# A minibinder against a Streptomyces SUKH-4 immunity protein

The surface in question is a mostly helical patch near the C-terminus of a SUKH-4 immunity protein from an unclassified Streptomyces, along with neighbouring loops. A 66-residue minibinder covers it. All structures and effects here come from computer prediction, and no binding has been measured.

Target sequence: MKNFELQAEFDEIIELPLRALPRSDFGASYPPLDLASWGLSMEDATALREFGIPVMEPQGGRHGVQLVGDVQKASAPEIRSAAGNAFRLGEYWGRSIGVLQGEGVVVAFPHSDDQTVSCVNSTTRKFVETSWRWCLARRTLKKMDDPDQLYDSLERFYDLACEVDTEVGESSKFNWWPGVVAGW

Starting binder: MKKVNFRKESVKSFDKKFERIIYLLKNGKTEEDKQELKDLLEEVLSSPVFHAYYLEQMAEKEKKER

Folding the sequences together gives this model.
């Protein structure tokens, strides 16, 4: 009974259109009104403005993706790095997540000076899609006490992440989502 | 699309985290290093996947001991 209900809940998170999901259960962080300096495609800017980035409640300190972009007007990049200049979208376990200026590629920055960034998604729109579904899925996945159900569900979520963004499944550069999901 | 073997990827993911934790314990000097160590430890200790992995390892050990 419990496992069937959790499976049905998870199936909806994977299968329903993003607009139909109960995103209002969580906070959303929206970009500044003026995105001109970010250099985003129309699709990326529209997705970011319509949905924002999920804001998750802390559990044991830190968790999921959290956008802090509205604390500053984004007339200039907040993060300068060897990977390029980026506008901060949020963080995950203390690691900043940003969108590269002019490209729309989403990257995760390391804690320290090893300076190797991880590519998250090939476009901002794909990050908006996957991060919201991950935010919602985590709530359901935490209730799963059957390891086989948990692993099967994580595999299905990863398949979704690859369907949303083929670079996640095919490029060794886009290795952030595999690590997040497999290491959750 | 390529199927991910999540048990294998979980081992890889936790191996990387443990390698980094050991490195930071031996070589960490800055406040940023200490914060990273704290974050990694919290991430591993709060991980549902790590908990599931541990339960599988304990069950496999019981089979061998029977």

The binder's first helix lies along target residues Y151 to Y158 and V181 to G183. Its second meets target W93, and its third meets P147 and W184. Every substitution is in the binder, and each mutant is compared with the reference, the best design so far.

## F6K, R7Y and E56M

Is predicted binding enhanced by F6K, R7Y and E56M? No, it is greatly diminished. No reliable pose emerges. Lysine puts a charge where F6 lay against target L154, Y158 and V181, and tyrosine cannot keep R7's salt bridge to target D148. Either could outweigh relief from E56's repulsion of D148.

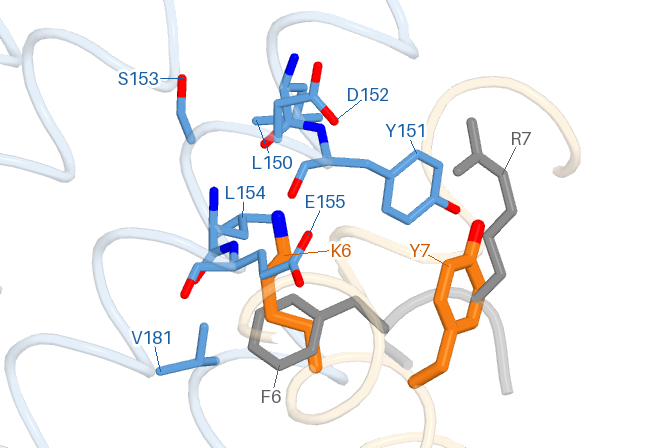
F6K and R7Y overlaid on the earlier pose near target Y151, L154 and V181, with old side chains gray, new ones orange and target residues blue. Only one of the repeated predictions is pictured each time, with dashes for its possible hydrogen bonds; the text follows the consensus of the predictions, so the two can differ.

## K3H and F6I

Which direction does predicted affinity move with K3H and F6I? Sharply downward. The model cannot place this binder with confidence. Mostly uncharged histidine is a poor replacement for K3's salt bridge to target D159, and isoleucine reshapes the packing at position 6. We cannot separate their effects.

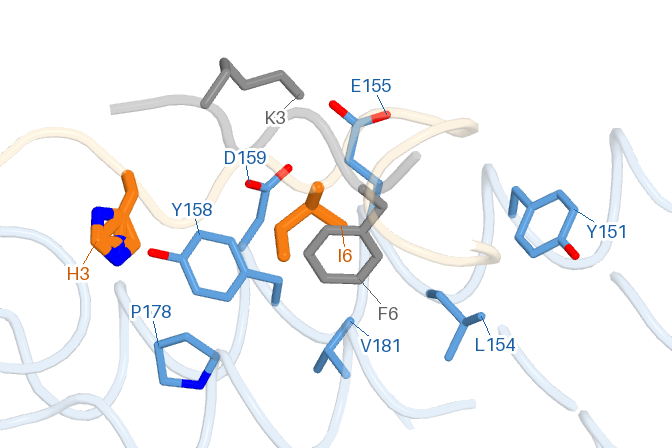
K3H and F6I beside target L154, Y158 and D159.

## E9D and E56D

Is the E9D, E56D mutant a better, worse or equivalent binder in the model? A far worse one. Its placement is uncertain too. Both acids merely shorten, and since E9 only grazed target A182 and E56 sat near a like charge, the contacts offer little explanation.

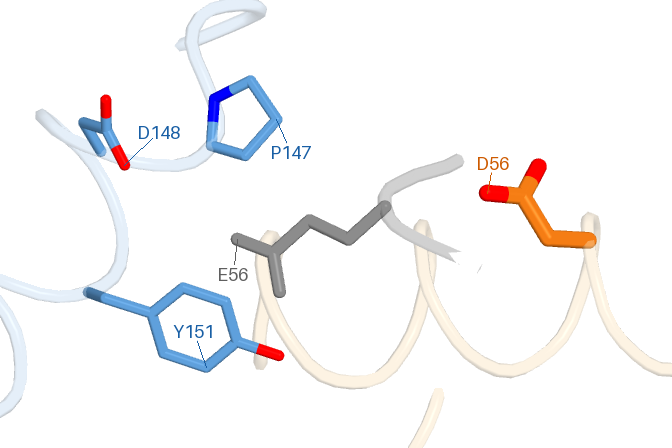
E56D overlaid on the earlier pose, near target P147, D148 and Y151.

## F14M, E36K and E43R

Where do predictions put F14M, E36K and E43R: stronger binder, weaker binder or no change? Essentially no change, so the reference stays. Positions 14 and 36 let go of target G183 and H111. R43 still rests on target W93 but gives up the salt bridge to R95, which suggests that pairing is dispensable.

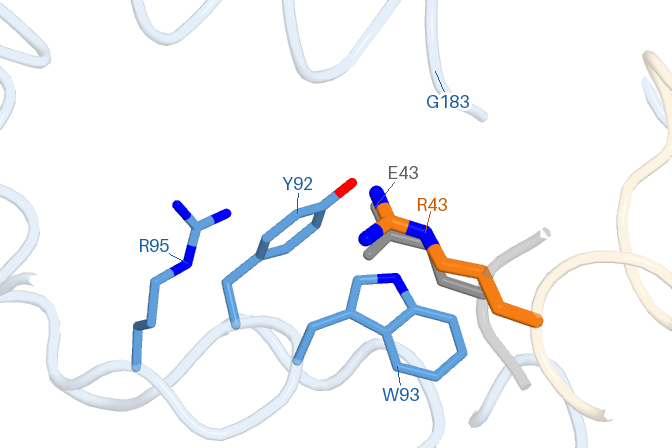
E43R beside target W93, R95 and G183.

## F6Y, R7Q and Q35D

Do F6Y, R7Q and Q35D enhance predicted binding? No, they diminish it severely. No trustworthy pose remains. Tyrosine brings a hydroxyl to a largely nonpolar site, while neutral glutamine cannot form a salt bridge with target D148. Q35 had no lasting contact, so suspicion falls on the other two.

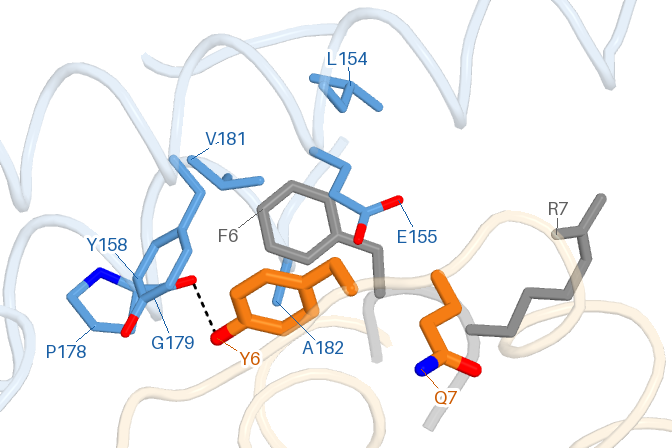
F6Y and R7Q near target L154, Y158 and V181.

## S10A, E43H and E56D

Which way does computed affinity go with S10A, E43H and E56D? Steeply upward, and this mutant becomes the reference. Position 10, in the first helix, trades a hydrogen bond to target A182 for packing on Y151. H43, in the second, loses the R95 salt bridge but lies against target W93 and W184 and hydrogen-bonds to the G183 backbone. Shorter D56 no longer crowds target D148. Each could help, though E56D also appeared in an earlier loss.

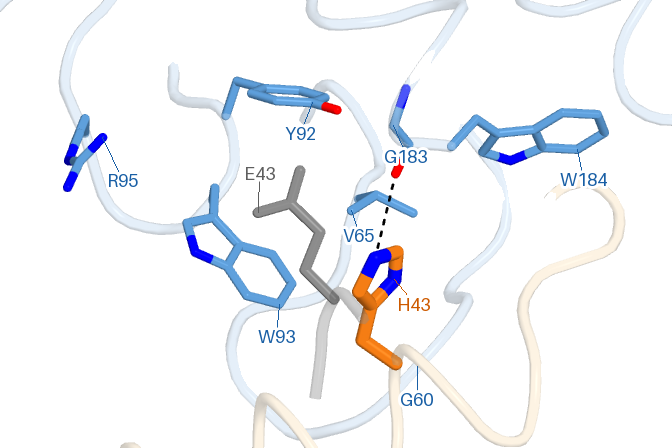
E43H among target W93, R95, G183 and W184.

## S13N, E42K and D56E

How do S13N, E42K and D56E rate in the model: better, worse or equivalent? Worse. N13 settles against target G183, but position 42 loses a hydrogen bond to the target G61 backbone. Glutamate at 56 again brings negative charge close to target D148, a plausible part of the cost.

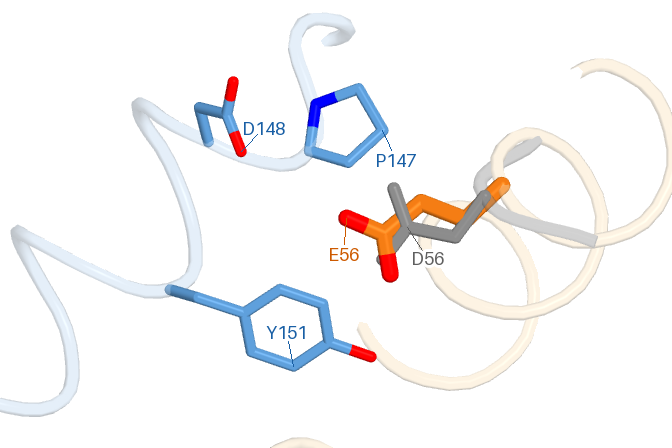
D56E beside target P147, D148 and Y151.

## F6Y and L55M

Should we file F6Y with L55M under stronger, weaker or unchanged predicted binding? Much weaker. Y6 keeps most of phenylalanine's neighbours but loses target P178, and M55 only brushes P147, which leucine rested on. Binder A10 and F14 also lose their packing, as though the hydroxyl unsettles the first helix.

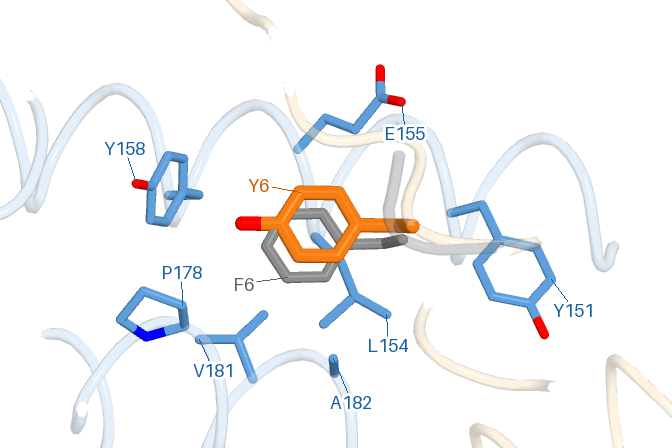
F6Y among target L154, Y158, P178 and V181.

## Q35N and H43I

Is modelled binding enhanced by Q35N and H43I? No, it falls a long way. Position 35 has no stable target contact either way. I43 touches target V65 and W93, but loses W184 and has no polar group to bond with the G183 backbone. Nonpolar bulk alone seems insufficient here.

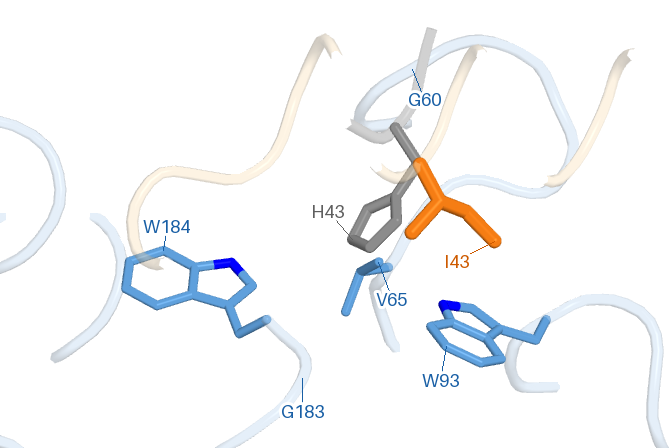
H43I near target V65, W93, G183 and W184.

## M1K, R7M and D39E

Where does predicted affinity head with M1K, R7M and D39E? Far downward. E39 gains a salt bridge to target R62 and packs on W93, but K1 finds no partner, M7 abandons target D148 and Y151, and the binder shifts. Arginine's length without its charge appears inadequate.

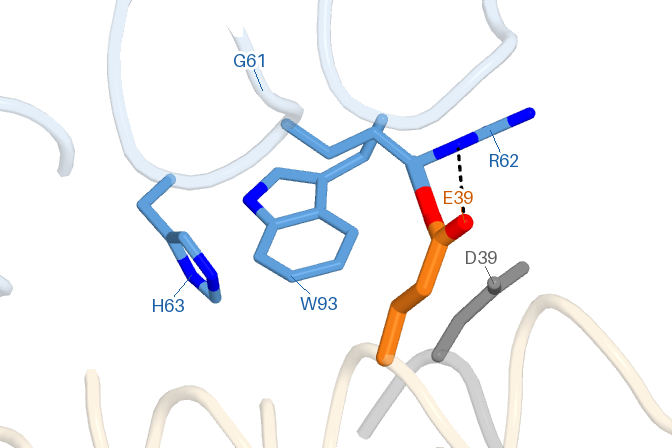
D39E beside target R62 and W93.

## M1W, S47A and L55V

Do M1W, S47A and L55V make a better, worse or equivalent predicted binder? A worse one. At the N-terminus, W1 adds packing around target C162 and a hydrogen bond to D159, while V55 still meets P147. However, alanine lacks the hydroxyl that tied loop residue S47 to the target W184 backbone, which may outweigh those gains.

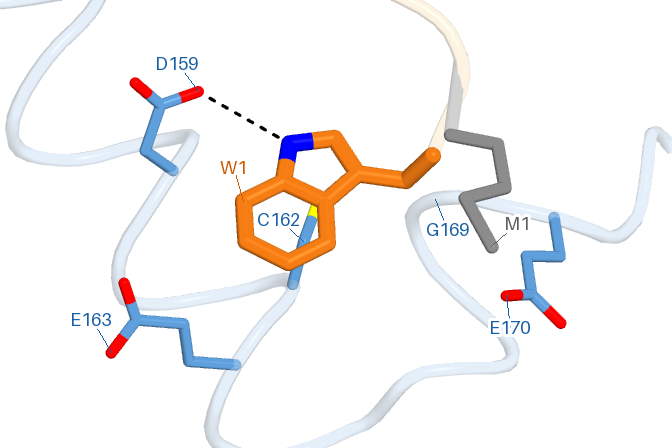
M1W near target D159, C162 and G169.

## R7V, Q35Y and E42T

Which bin suits R7V, Q35Y and E42T: predicted stronger, weaker or unchanged? Weaker, by a wide margin. V7 is too short and nonpolar to pair with target D148, T42 leaves G60 and G61, and Y35 scarcely reaches R62. The binder moves much as it did with R7M, suggesting that R7 holds the first helix in place.

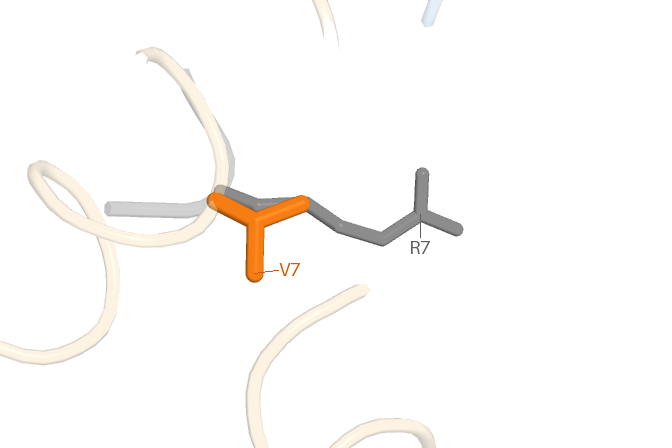
R7V with the old binder overlaid on the new pose, and no target residue near enough to draw.

## A10M, S13N and F14H

Do A10M, S13N and F14H improve expected binding? No, it is greatly reduced. All three side chains touch the target, around Y151, A182 and G183, while binder F6 loses target P178. The contacts explain little, though methionine may crowd the space that alanine fitted.

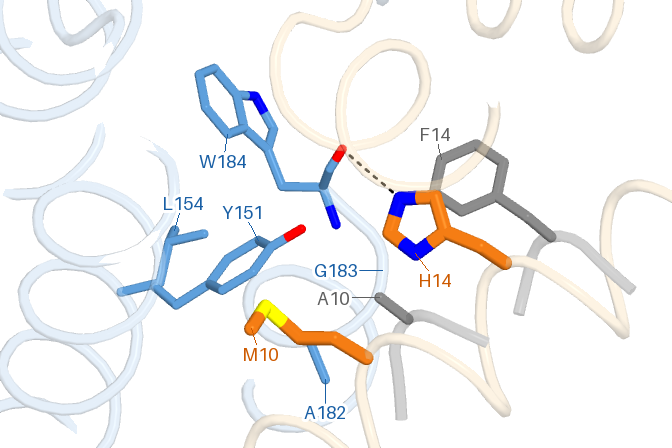
A10M and F14H near target Y151, A182 and G183.

## F6I and S13I

Which direction does modelled affinity take with F6I and S13I? Upward, giving a new reference. I6 gives up target L154 but keeps the remaining packing and adds a backbone hydrogen bond to E155. I13 lays a nonpolar side chain on target A182 and G183, which serine only skimmed, and binder K3 regains its salt bridge to D159. F6I fared badly alongside K3H in the starting design, so its effect may depend on context.

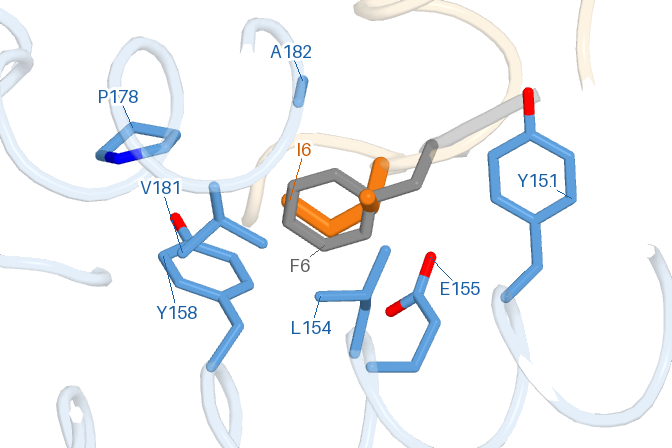
F6I among target E155, Y158, P178 and V181.

## E42S and S47Y

Is the E42S, S47Y mutant predicted to bind better, worse or equally well? Far worse. Position 42 has only a marginal contact before and after. Bulky Y47 loses serine's hydrogen bond to the target W184 backbone and may force the shift that follows, in which binder R7 leaves target D148 for D152 and E155.

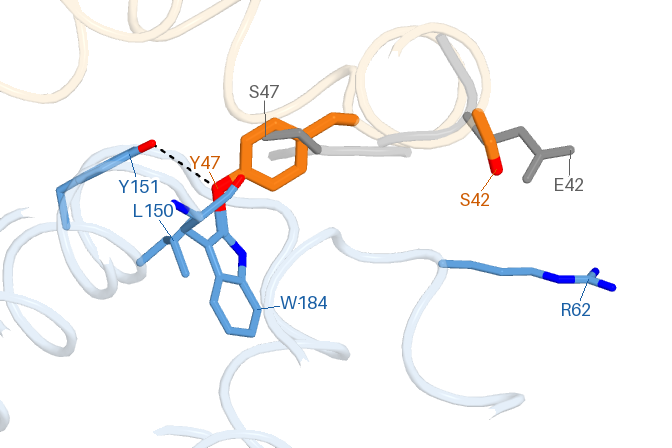
E42S and S47Y with the old binder overlaid on the new pose, near target R62, Y151 and W184.

## What this target wants

The best design carries F6I, S10A, S13I, E43H and E56D. It has a confidently modelled interface and is predicted to bind far better than the start.

Final binder: MKKVNIRKEAVKIFDKKFERIIYLLKNGKTEEDKQELKDLLEHVLSSPVFHAYYLDQMAEKEKKER

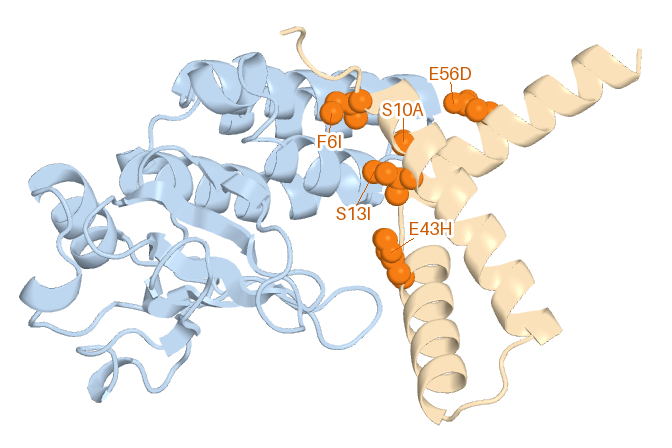
The final complex, with the target pale blue, the binder pale orange and side chains that differ from the start as orange spheres.

Along the binder's first helix, the predictions favor a hydrophobic residue at 6 against target Y158 and V181, a small alanine at 10 against Y151, and isoleucine at 13 over A182 and G183. They favor arginine at 7 for target D148 and, more tentatively, lysine at 3 for D159. Further along, they favor histidine at 43 beside target W93 and G183, serine at 47 bonded to the W184 backbone, and leucine at 55 on P147.

The predictions argue against lysine or tyrosine at 6, replacing R7 or S47, bulk at 10, and a long acid at 56 near target D148. Because substitutions always came in groups, each preference remains an inference.